Biochemist: The target is Abitram from Dictyostelium discoideum: MRTLIERYYSQYYFIDTTITDPNLTEDQYVNQHTNELAVIGVAPSHPVLQQEISKIEFKENAINNEVSGVRKTGGFKLQSNTILCVITCSNGKEYFLRSCIKGKLLEINKELINNPSLLKTNHATSGFLAIVEPMIKDKFMENPGLIKFEEYHKLRNIPIQKGPVFLKDNTNDED

The starting nanobody, numbered sequentially along its chain, is: EVQLVESGGGLVQPGGSLRLSCAASGFTFSKYWMYWVRQAPGKGLEWVSEISPRGGYTKYPDSVKGRFTISRDNAKNTLYLQMNSLRPEDTAVYYCAKGSDTWEYTYGSYDMDVRGQGTLVTVSS

Predicted complex (target, then binder):
């Protein structure tokens, strides 16, 4: 049985191609739901996951975003490199997290403001950054700067962890 | 009027070090992303480094990573580039550039405003 992410999401990663040092990668994930909305967050490779976070600040327009669903016009419009938040670490280091895709901001995860550690402890789940309505939905790889799940794991030398049910239940699949 | 005045260049041997300075005026220095760029003879501008308005984020291309360090002193309105382990291919005119404010950073080279005369760095035996 596949994970919930594997079942309902297509998984992509936004990478900065100017950074080749594997210890300085600032990658973000972009998970496109079957309803076409994208969930943006911090990828496992991101150095902020190894830092003590003091605070997370969102762009004022993102906090005050008054879009109450995909049906309404006038939401905060994003380019792929639009900065959504600044993370300040206890050592003074800063990290800037971006939209990753062109589209309309539907929601930020405001819980990160009051509980920044959620970004680290639950980065792929309740510690997500934002939900975006993509401009490019049908040919999602036409969004610039994205690579697919398998390419990301190869590029960053991160092992792919298969779902435990399929690995254990299929041991006698000889053909 | 935005002014950027680069200094600290000179002739240095391979393996040597230099520290460049950029004195900024005419804008609220602490609100803006700042950059170093360089232009080698016969080539276009090459991005060398960037630093966030508060100084907590820096980025470098592979060609200089580990050898160059960008920093800023917002109280003195001054940007710095510490260059170590210099190589002949680092020979260029170096310029500082004013970028966007914290939240208006939307696109790399279009945000860079190069205004000064630059400072020449020559790395040669």
């Amino acid at each position: 049985m596949r994970t919930l992410i594997e079942r309902y999401y297509s998984q992509y990663y936004f990478i900065d191609t100017t950074i080749t040092d594997p210890n300085l990668t600032e990658d973000q994930y972009v998970n496109q739901h079957t309803n076409e909305l994208a969930v943006i967050g911090v990828a496992p490779s991101h150095p902020v996951l190894q830092q003590e976070i003091s605070k997370i600040e969102f762009k004022e327009n993102a906090i005050n975003n008054e879009v109450s669903g995909v049906r309404k016009t006038g939401g905060f419009k994003l380019q792929s490199n639009t900065i959504l938040c600044v993370i300040t670490c206890s050592n003074g280091k800063e990290y800037f997290l971006r939209s990753c895709i062109k589209g309309k901001l539907l929601e930020i995860n405001k819980e990160l403001i009051n509980n920044p550690s959620l970004l680290k402890t639950n980065h792929a789940t309740s510690g997500f950054l934002a939900i975006v309505e993509p401009m490019i939905k049908d040919k999602f790889m036409e969004n610039p700067g994205l690579i697919k799940f398998e390419e990301y794991h190869k590029l960053r030398n991160i092992p792919i962890q298969k779902g435990p049910v399929f690995l254990k239940d299929n041991t006698n699949d000889e053909d | 009027e935005v002014q950027l005045v680069e200094s600290g260049g000179g002739l240095v041997q391979p393996g040597g070090s230099l520290r460049l300075s950029c004195a900024a005026s005419g804008f609220t220095f602490s609100k803006y992303w700042m950059y170093w760029v360089r232009q080698a003879p016969g080539k276009g501008l090459e991005w060398v480094s960037e630093i966030s308005p508060r100084g907590g984020y820096t980025k470098y291309p592979d060609s200089v990573k580990g050898r160059f360090t960008i920093s800023r002193d917002n109280a003195k309105n001054t940007l710095y580039l510490q260059m170590n382990s210099l190589r002949p291919e680092d020979t260029a005119v170096y310029y500082c550039a004013k970028g966007s404010d914290t939240w208006e950073y939307t696109y790399g080279s279009y945000d860079m405003d190069v205004r000064g005369q630059g400072t020449l760095v020559t790395v040669s035996s």

Structural biologist: All the structures and effects here come from computation rather than experiment.

Biochemist: I'm tempted to drop the T102F, Y110A variant from the panel. Would that mean missing a better binder?

Structural biologist: No, it's predicted to bind about the same. In CDR3, T102 only grazes target I83 and F96, whereas phenylalanine rests against target V86 and F96. Binder position 110 has no steady contact either way. The pose shifts and binder W103 loses target C85, which may offset the new hydrophobic packing. The starting design stays.

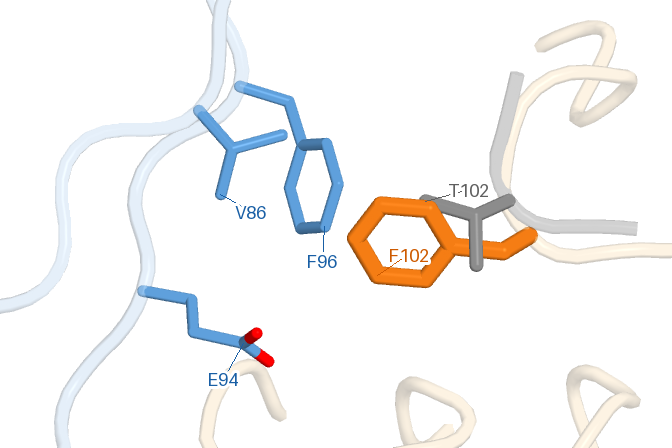
T102F near target V86, E94 and F96, with the old side chain gray, the new one orange and target residues blue. The close-ups each come from a single predicted structure, whose polar contacts are dashed; the text follows the consensus of the predictions, so the two can differ.

Biochemist: Is the variant with Y57N, E104Y and T106Q going to bind the target worse?

Structural biologist: Yes, far worse by prediction, so none is kept. Beforehand, Y57 in CDR2 lies against target F96, while in CDR3, E104 has no steady partner and T106 brushes target N81. The variant can't be placed reliably on the target, so its contacts are unknown. Losing the aromatic ring at 57 is a plausible cause, but the three mutations can't be separated.

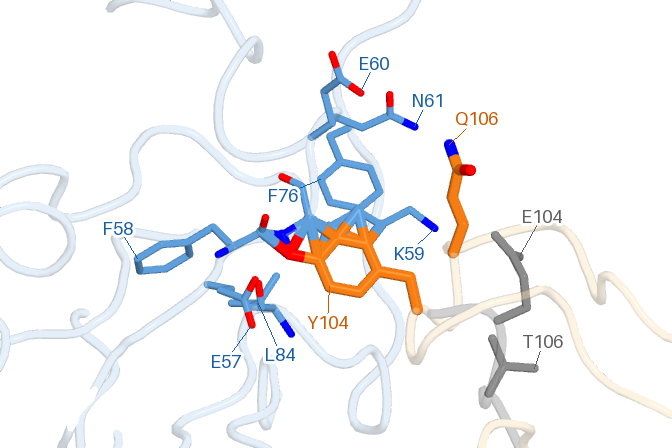
E104Y and T106Q, with target residues including E57, F58, K59 and E60.

Biochemist: With T102F, Y105S, Y107W and Y110A, does the binder become less sticky toward the target?

Structural biologist: No, it's predicted to become far stickier. F102 again meets target V86 and F96, and A110 stays out of contact. Serine at 105 largely gives up the tyrosine's packing against target I83. At 107, where tyrosine had no steady partner, the broad tryptophan ring reaches target D16, T18, N81 and R98. Binder K59 also gains a hydrogen bond to target T18. Since T102F and Y110A were neutral as a pair, the gain seems to need the change at 105, 107 or both. All four carry forward in the best design so far.

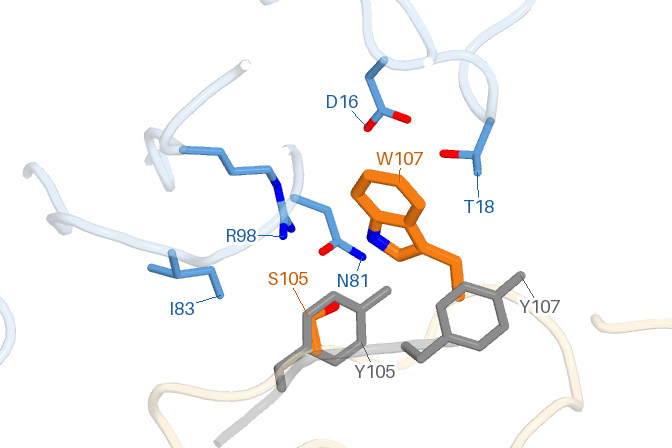
Y107W and Y105S near target D16, T18, N81, I83 and R98, with the old binder laid onto the new pose.

Biochemist: Does S105Y weaken binding?

Structural biologist: Yes, in the prediction it does. The restored tyrosine settles against target I83, which serine only skims, but CDR2 loses three contacts: binder S52 with target F96, the salt bridge from binder R54 to target E94, and the hydrogen bond from binder Y57 to target E26. Accommodating tyrosine may disturb how that other loop sits. Serine stays.

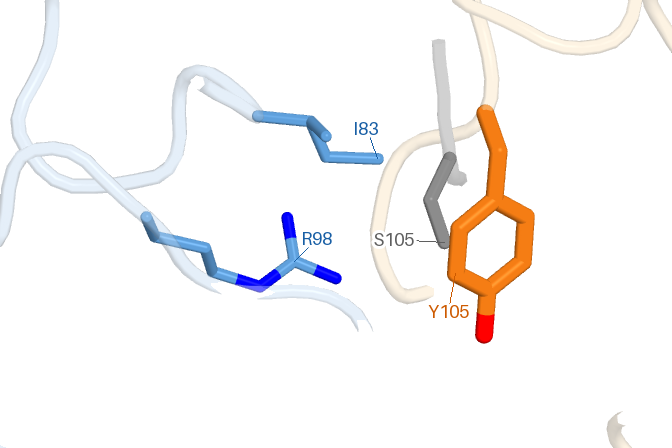
S105Y beside target I83 and R98.

Biochemist: Is binding gained or reduced with S105D?

Structural biologist: Neither; computed binding is about unchanged. Aspartate exchanges serine's faint contacts with target I83 and R98 for a hydrogen bond to target T82. The site seems to accept either small polar residue, perhaps because the new bond only repays the cost of taking water from a charged group. S105 is retained.

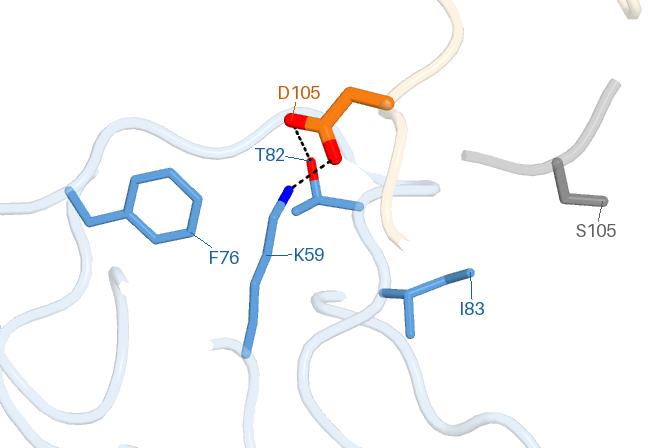
S105D near target K59, F76, T82 and I83, with the old binder laid onto the new pose.

Biochemist: I'm deciding whether to order the T58I variant. Does it bind better or worse than the best design so far?

Structural biologist: Neither, it's expected to be about the same. This CDR2 position has no lasting contact as threonine or isoleucine. Neighbouring binder K59 loses target D16, T18 and I19, while binder S105 gains a backbone hydrogen bond to target R98 and binder W107 picks up target F14. Those changes may cancel, and the mutation isn't kept.

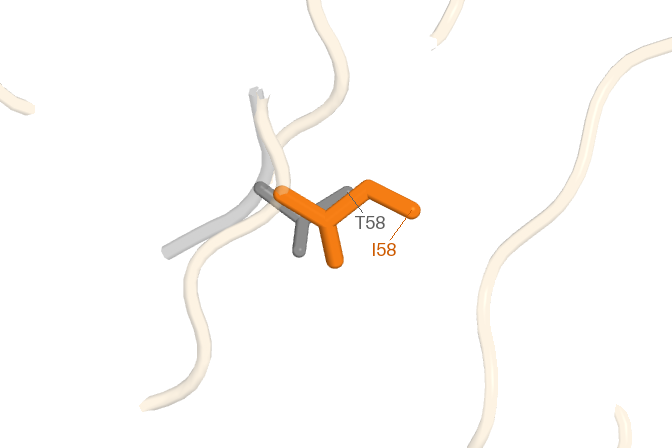
T58I, with no target residue close enough to be drawn.

Biochemist: Suppose I drop the variant with S52R, R54H, G56D and W107R. Would I miss a better binder?

Structural biologist: No, drop it; predicted binding declines sharply. In the best design so far, binder S52, R54 and G56 converge on target E94 through hydrogen bonds and a salt bridge, and R54 also pairs with target E57. The variant adopts a different pose, with binder R52 at target L106 and E107, H54 and D56 making only glancing contact, and binder R107 leaving the patch around target D16 for V39, F128 and I131. Dismantling the CDR2 network probably matters, though no single mutation can be blamed.

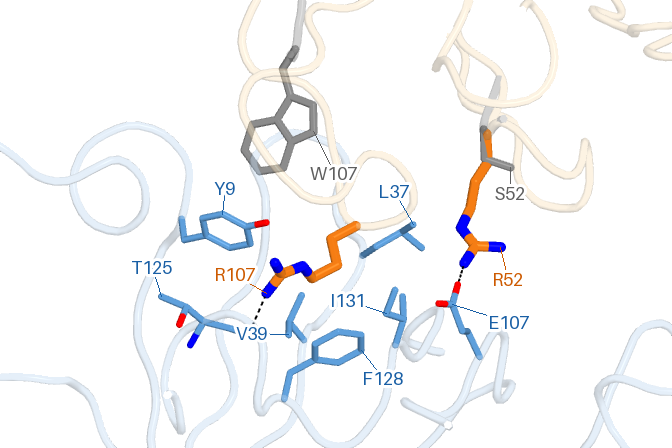
W107R and S52R near target V39, E107, T125, F128 and I131, with the old binder laid onto the new pose.

Biochemist: Is the W107Y variant going to bind worse?

Structural biologist: Yes, slightly worse in the prediction. Tryptophan covers target D16, T18, N81 and R98, whereas tyrosine here just brushes D16 and T18. Binder K59 also loses its hydrogen bond to target T18. The smaller ring seems to fill the patch less well in this version of CDR3, so W107 stays.

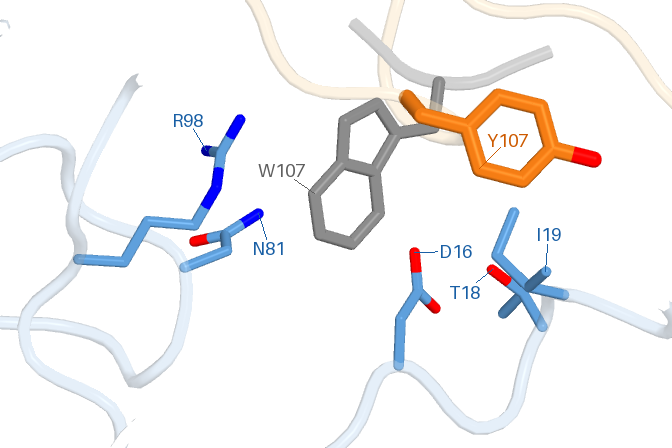
W107Y among target D16, T18, I19, N81 and R98.

Biochemist: With K65R, S100T, S105H, W107Y and S109P, does the binder become less sticky?

Structural biologist: No, it's modelled as stickier. Histidine at 105 replaces serine's faint contacts with hydrogen bonds to target R98, one involving backbone. Tyrosine at 107 now sits against target F14, D16 and R98, so its fit apparently depends on the surrounding loop. Binder T106 gains target N81, while binder W103 loses target V86. In the framework, K65R gives up a salt bridge to target D21, and CDR3 positions 100 and 109 have no steady contact before or after. The bonds to R98 may explain the gain, but no mutation is isolated. All five carry forward.

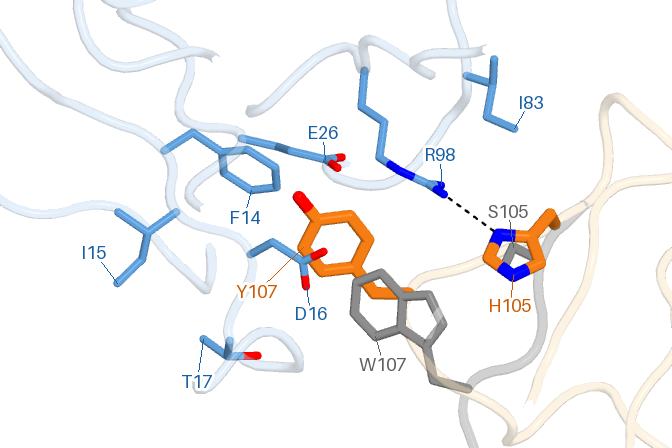
W107Y and S105H near target F14, D16, I83 and R98, with the old binder laid onto the new pose.

Biochemist: Does combining D62N, R65Y and P109S weaken binding?

Structural biologist: No, it slightly strengthens predicted binding. Framework D62 already hydrogen bonds to target T20. Asparagine keeps that bond, nestles against target T20 and D21, and adds a hydrogen bond to D21's backbone. A neutral amide can donate hydrogen bonds and plausibly suits an acidic neighbour better than a carboxylate does. Binder position 65 remains marginal and 109 remains out of contact, though either could contribute indirectly. With all three, this becomes the best design so far.

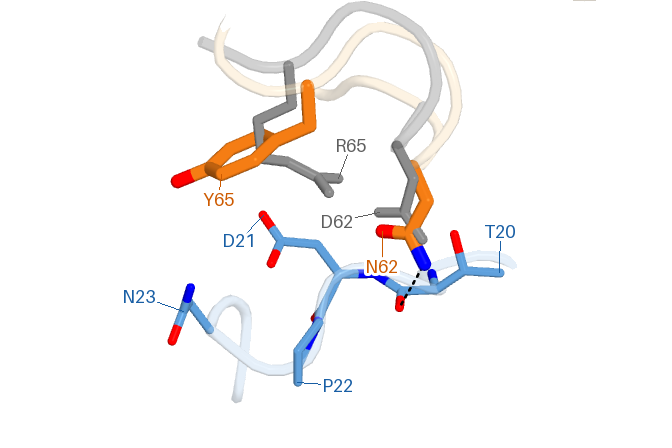
D62N and R65Y beside target T20, D21, P22 and N23.

Biochemist: Is binding gained or reduced with G56R?

Structural biologist: Reduced, according to the prediction. Arginine keeps glycine's backbone-to-backbone hydrogen bond with target E94, adds a salt bridge to it, and lies along target G92, K93 and E94. However, binder S52 loses its hydrogen bond to E94, and binder Y57 loses its packing there. The long side chain may compete for a glutamate that is already well served, so glycine stays.

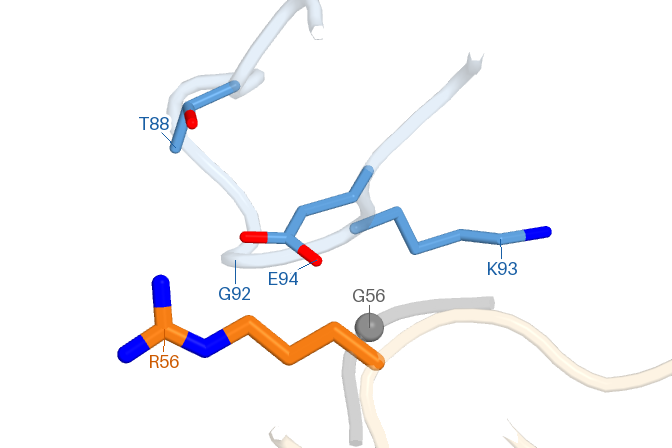
G56R with target T88, G92, K93 and E94.

Biochemist: I'm considering ordering Y107W. Does it bind better or worse than the best design so far?

Structural biologist: Neither, its computed binding is about the same. Tyrosine contacts target D16, N81 and R98, while tryptophan leans on target T18 instead. The contacts don't readily explain the tie. Tryptophan's earlier slight advantage doesn't transfer to this background, and Y107 remains.

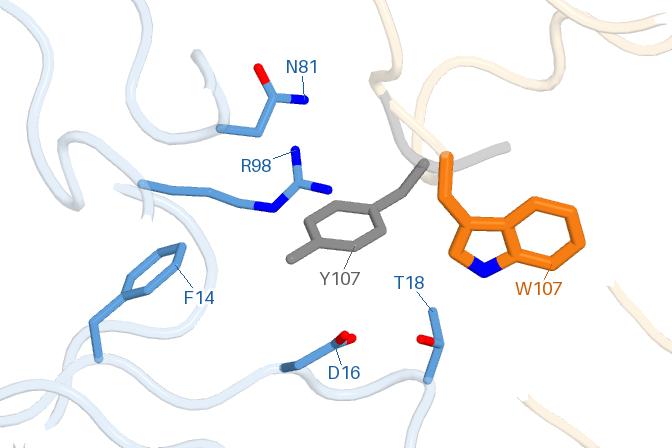
Y107W near target F14, D16, T18, N81 and R98.

Biochemist: If I leave R54S off the panel, am I missing a better binder?

Structural biologist: No, leave it off; predicted binding falls a long way. Binder R54 forms salt bridges with target E57 and E94, despite the like charge of target K55 nearby. Serine manages only a hydrogen bond to E94. Binder S52 also loses target F96, and binder G56 and N62 lose hydrogen bonds to target E94 and T20, respectively. Some packing appears elsewhere, but it evidently can't replace a long, positive side chain spanning two acids. R54 stays.

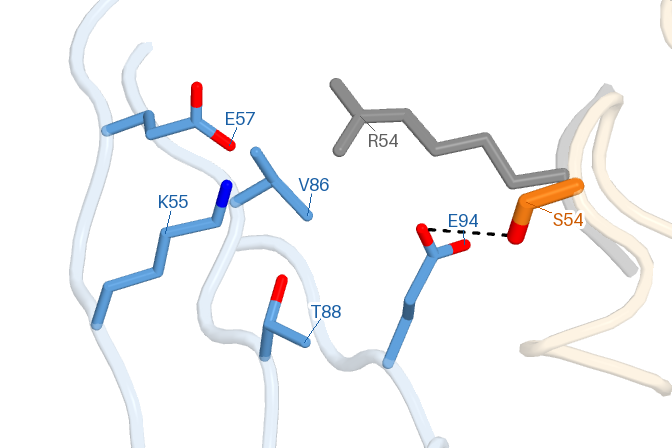
R54S among target K55, E57, V86, T88 and E94.

Biochemist: Is the variant with K59R and N62D going to bind worse?

Structural biologist: Yes, it's predicted to be slightly worse. Binder K59, in CDR2, forms a salt bridge with target D16, hydrogen bonds to T18 and rests on I19; arginine keeps the charge but only grazes I19. Aspartate at 62 loses asparagine's hydrogen bonds and puts a negative charge near target D21. Either mutation could account for the decline, and neither is kept.

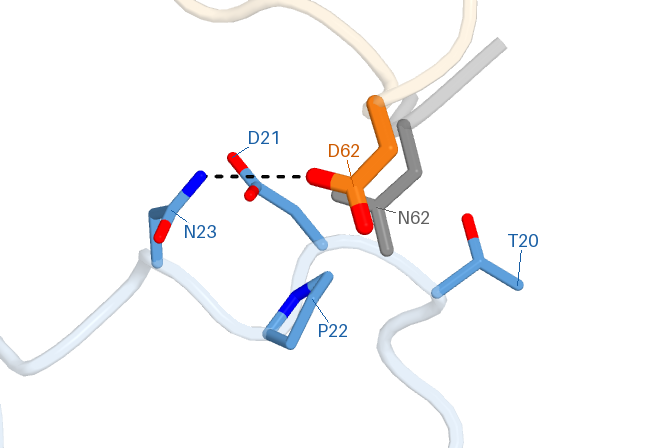
N62D beside target T20, D21, P22 and N23.

Biochemist: Which design comes out best overall?

Structural biologist: The one reached with D62N, R65Y and P109S. Relative to the start it carries D62N, K65Y, S100T, T102F, Y105H and Y110A, and it's predicted to bind far better, with a confidently modelled interface.

Its sequence is: EVQLVESGGGLVQPGGSLRLSCAASGFTFSKYWMYWVRQAPGKGLEWVSEISPRGGYTKYPNSVYGRFTISRDNAKNTLYLQMNSLRPEDTAVYYCAKGTDFWEHTYGSADMDVRGQGTLVTVSS

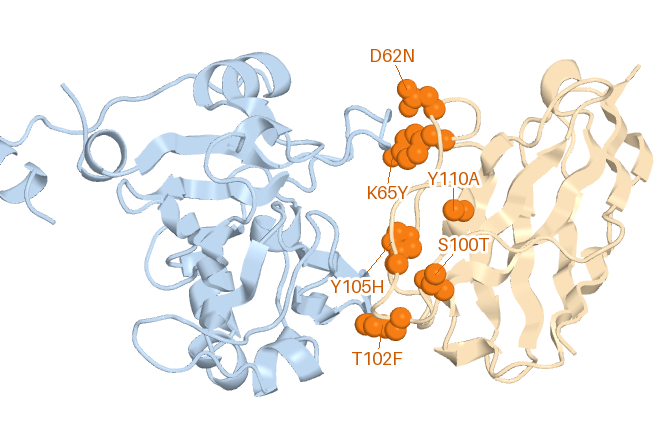
The final complex, with the target pale blue, the binder pale orange and side chains that differ from the start as orange spheres.

Biochemist: So what does this target want from a binder?

Structural biologist: The predictions favor a CDR2 built around target E94. Arginine at binder 54, bridging target E57 and E94, has the strongest single-mutation support, and small S52 and G56 complete that network. Next to it, the binder's aromatic W33, Y57 and F102 gather on target F96, and binder W103 covers target F58, K59, I83 and C85, although none of those rings is tested alone.

In CDR3, they favor a modestly sized polar residue at 105, with histidine bonding to target R98 in the best design, and tyrosine or tryptophan at 107, depending on the surrounding sequence. Along the target loop from D16 to D21, they lean toward lysine at binder 59 together with neutral asparagine at 62.

They argue against shortening binder R54 to serine, crowding position 56 with arginine, or restoring tyrosine at 105. With those last two, a new local contact comes with losses in the existing CDR2 network, so judge each mutation by the whole interface.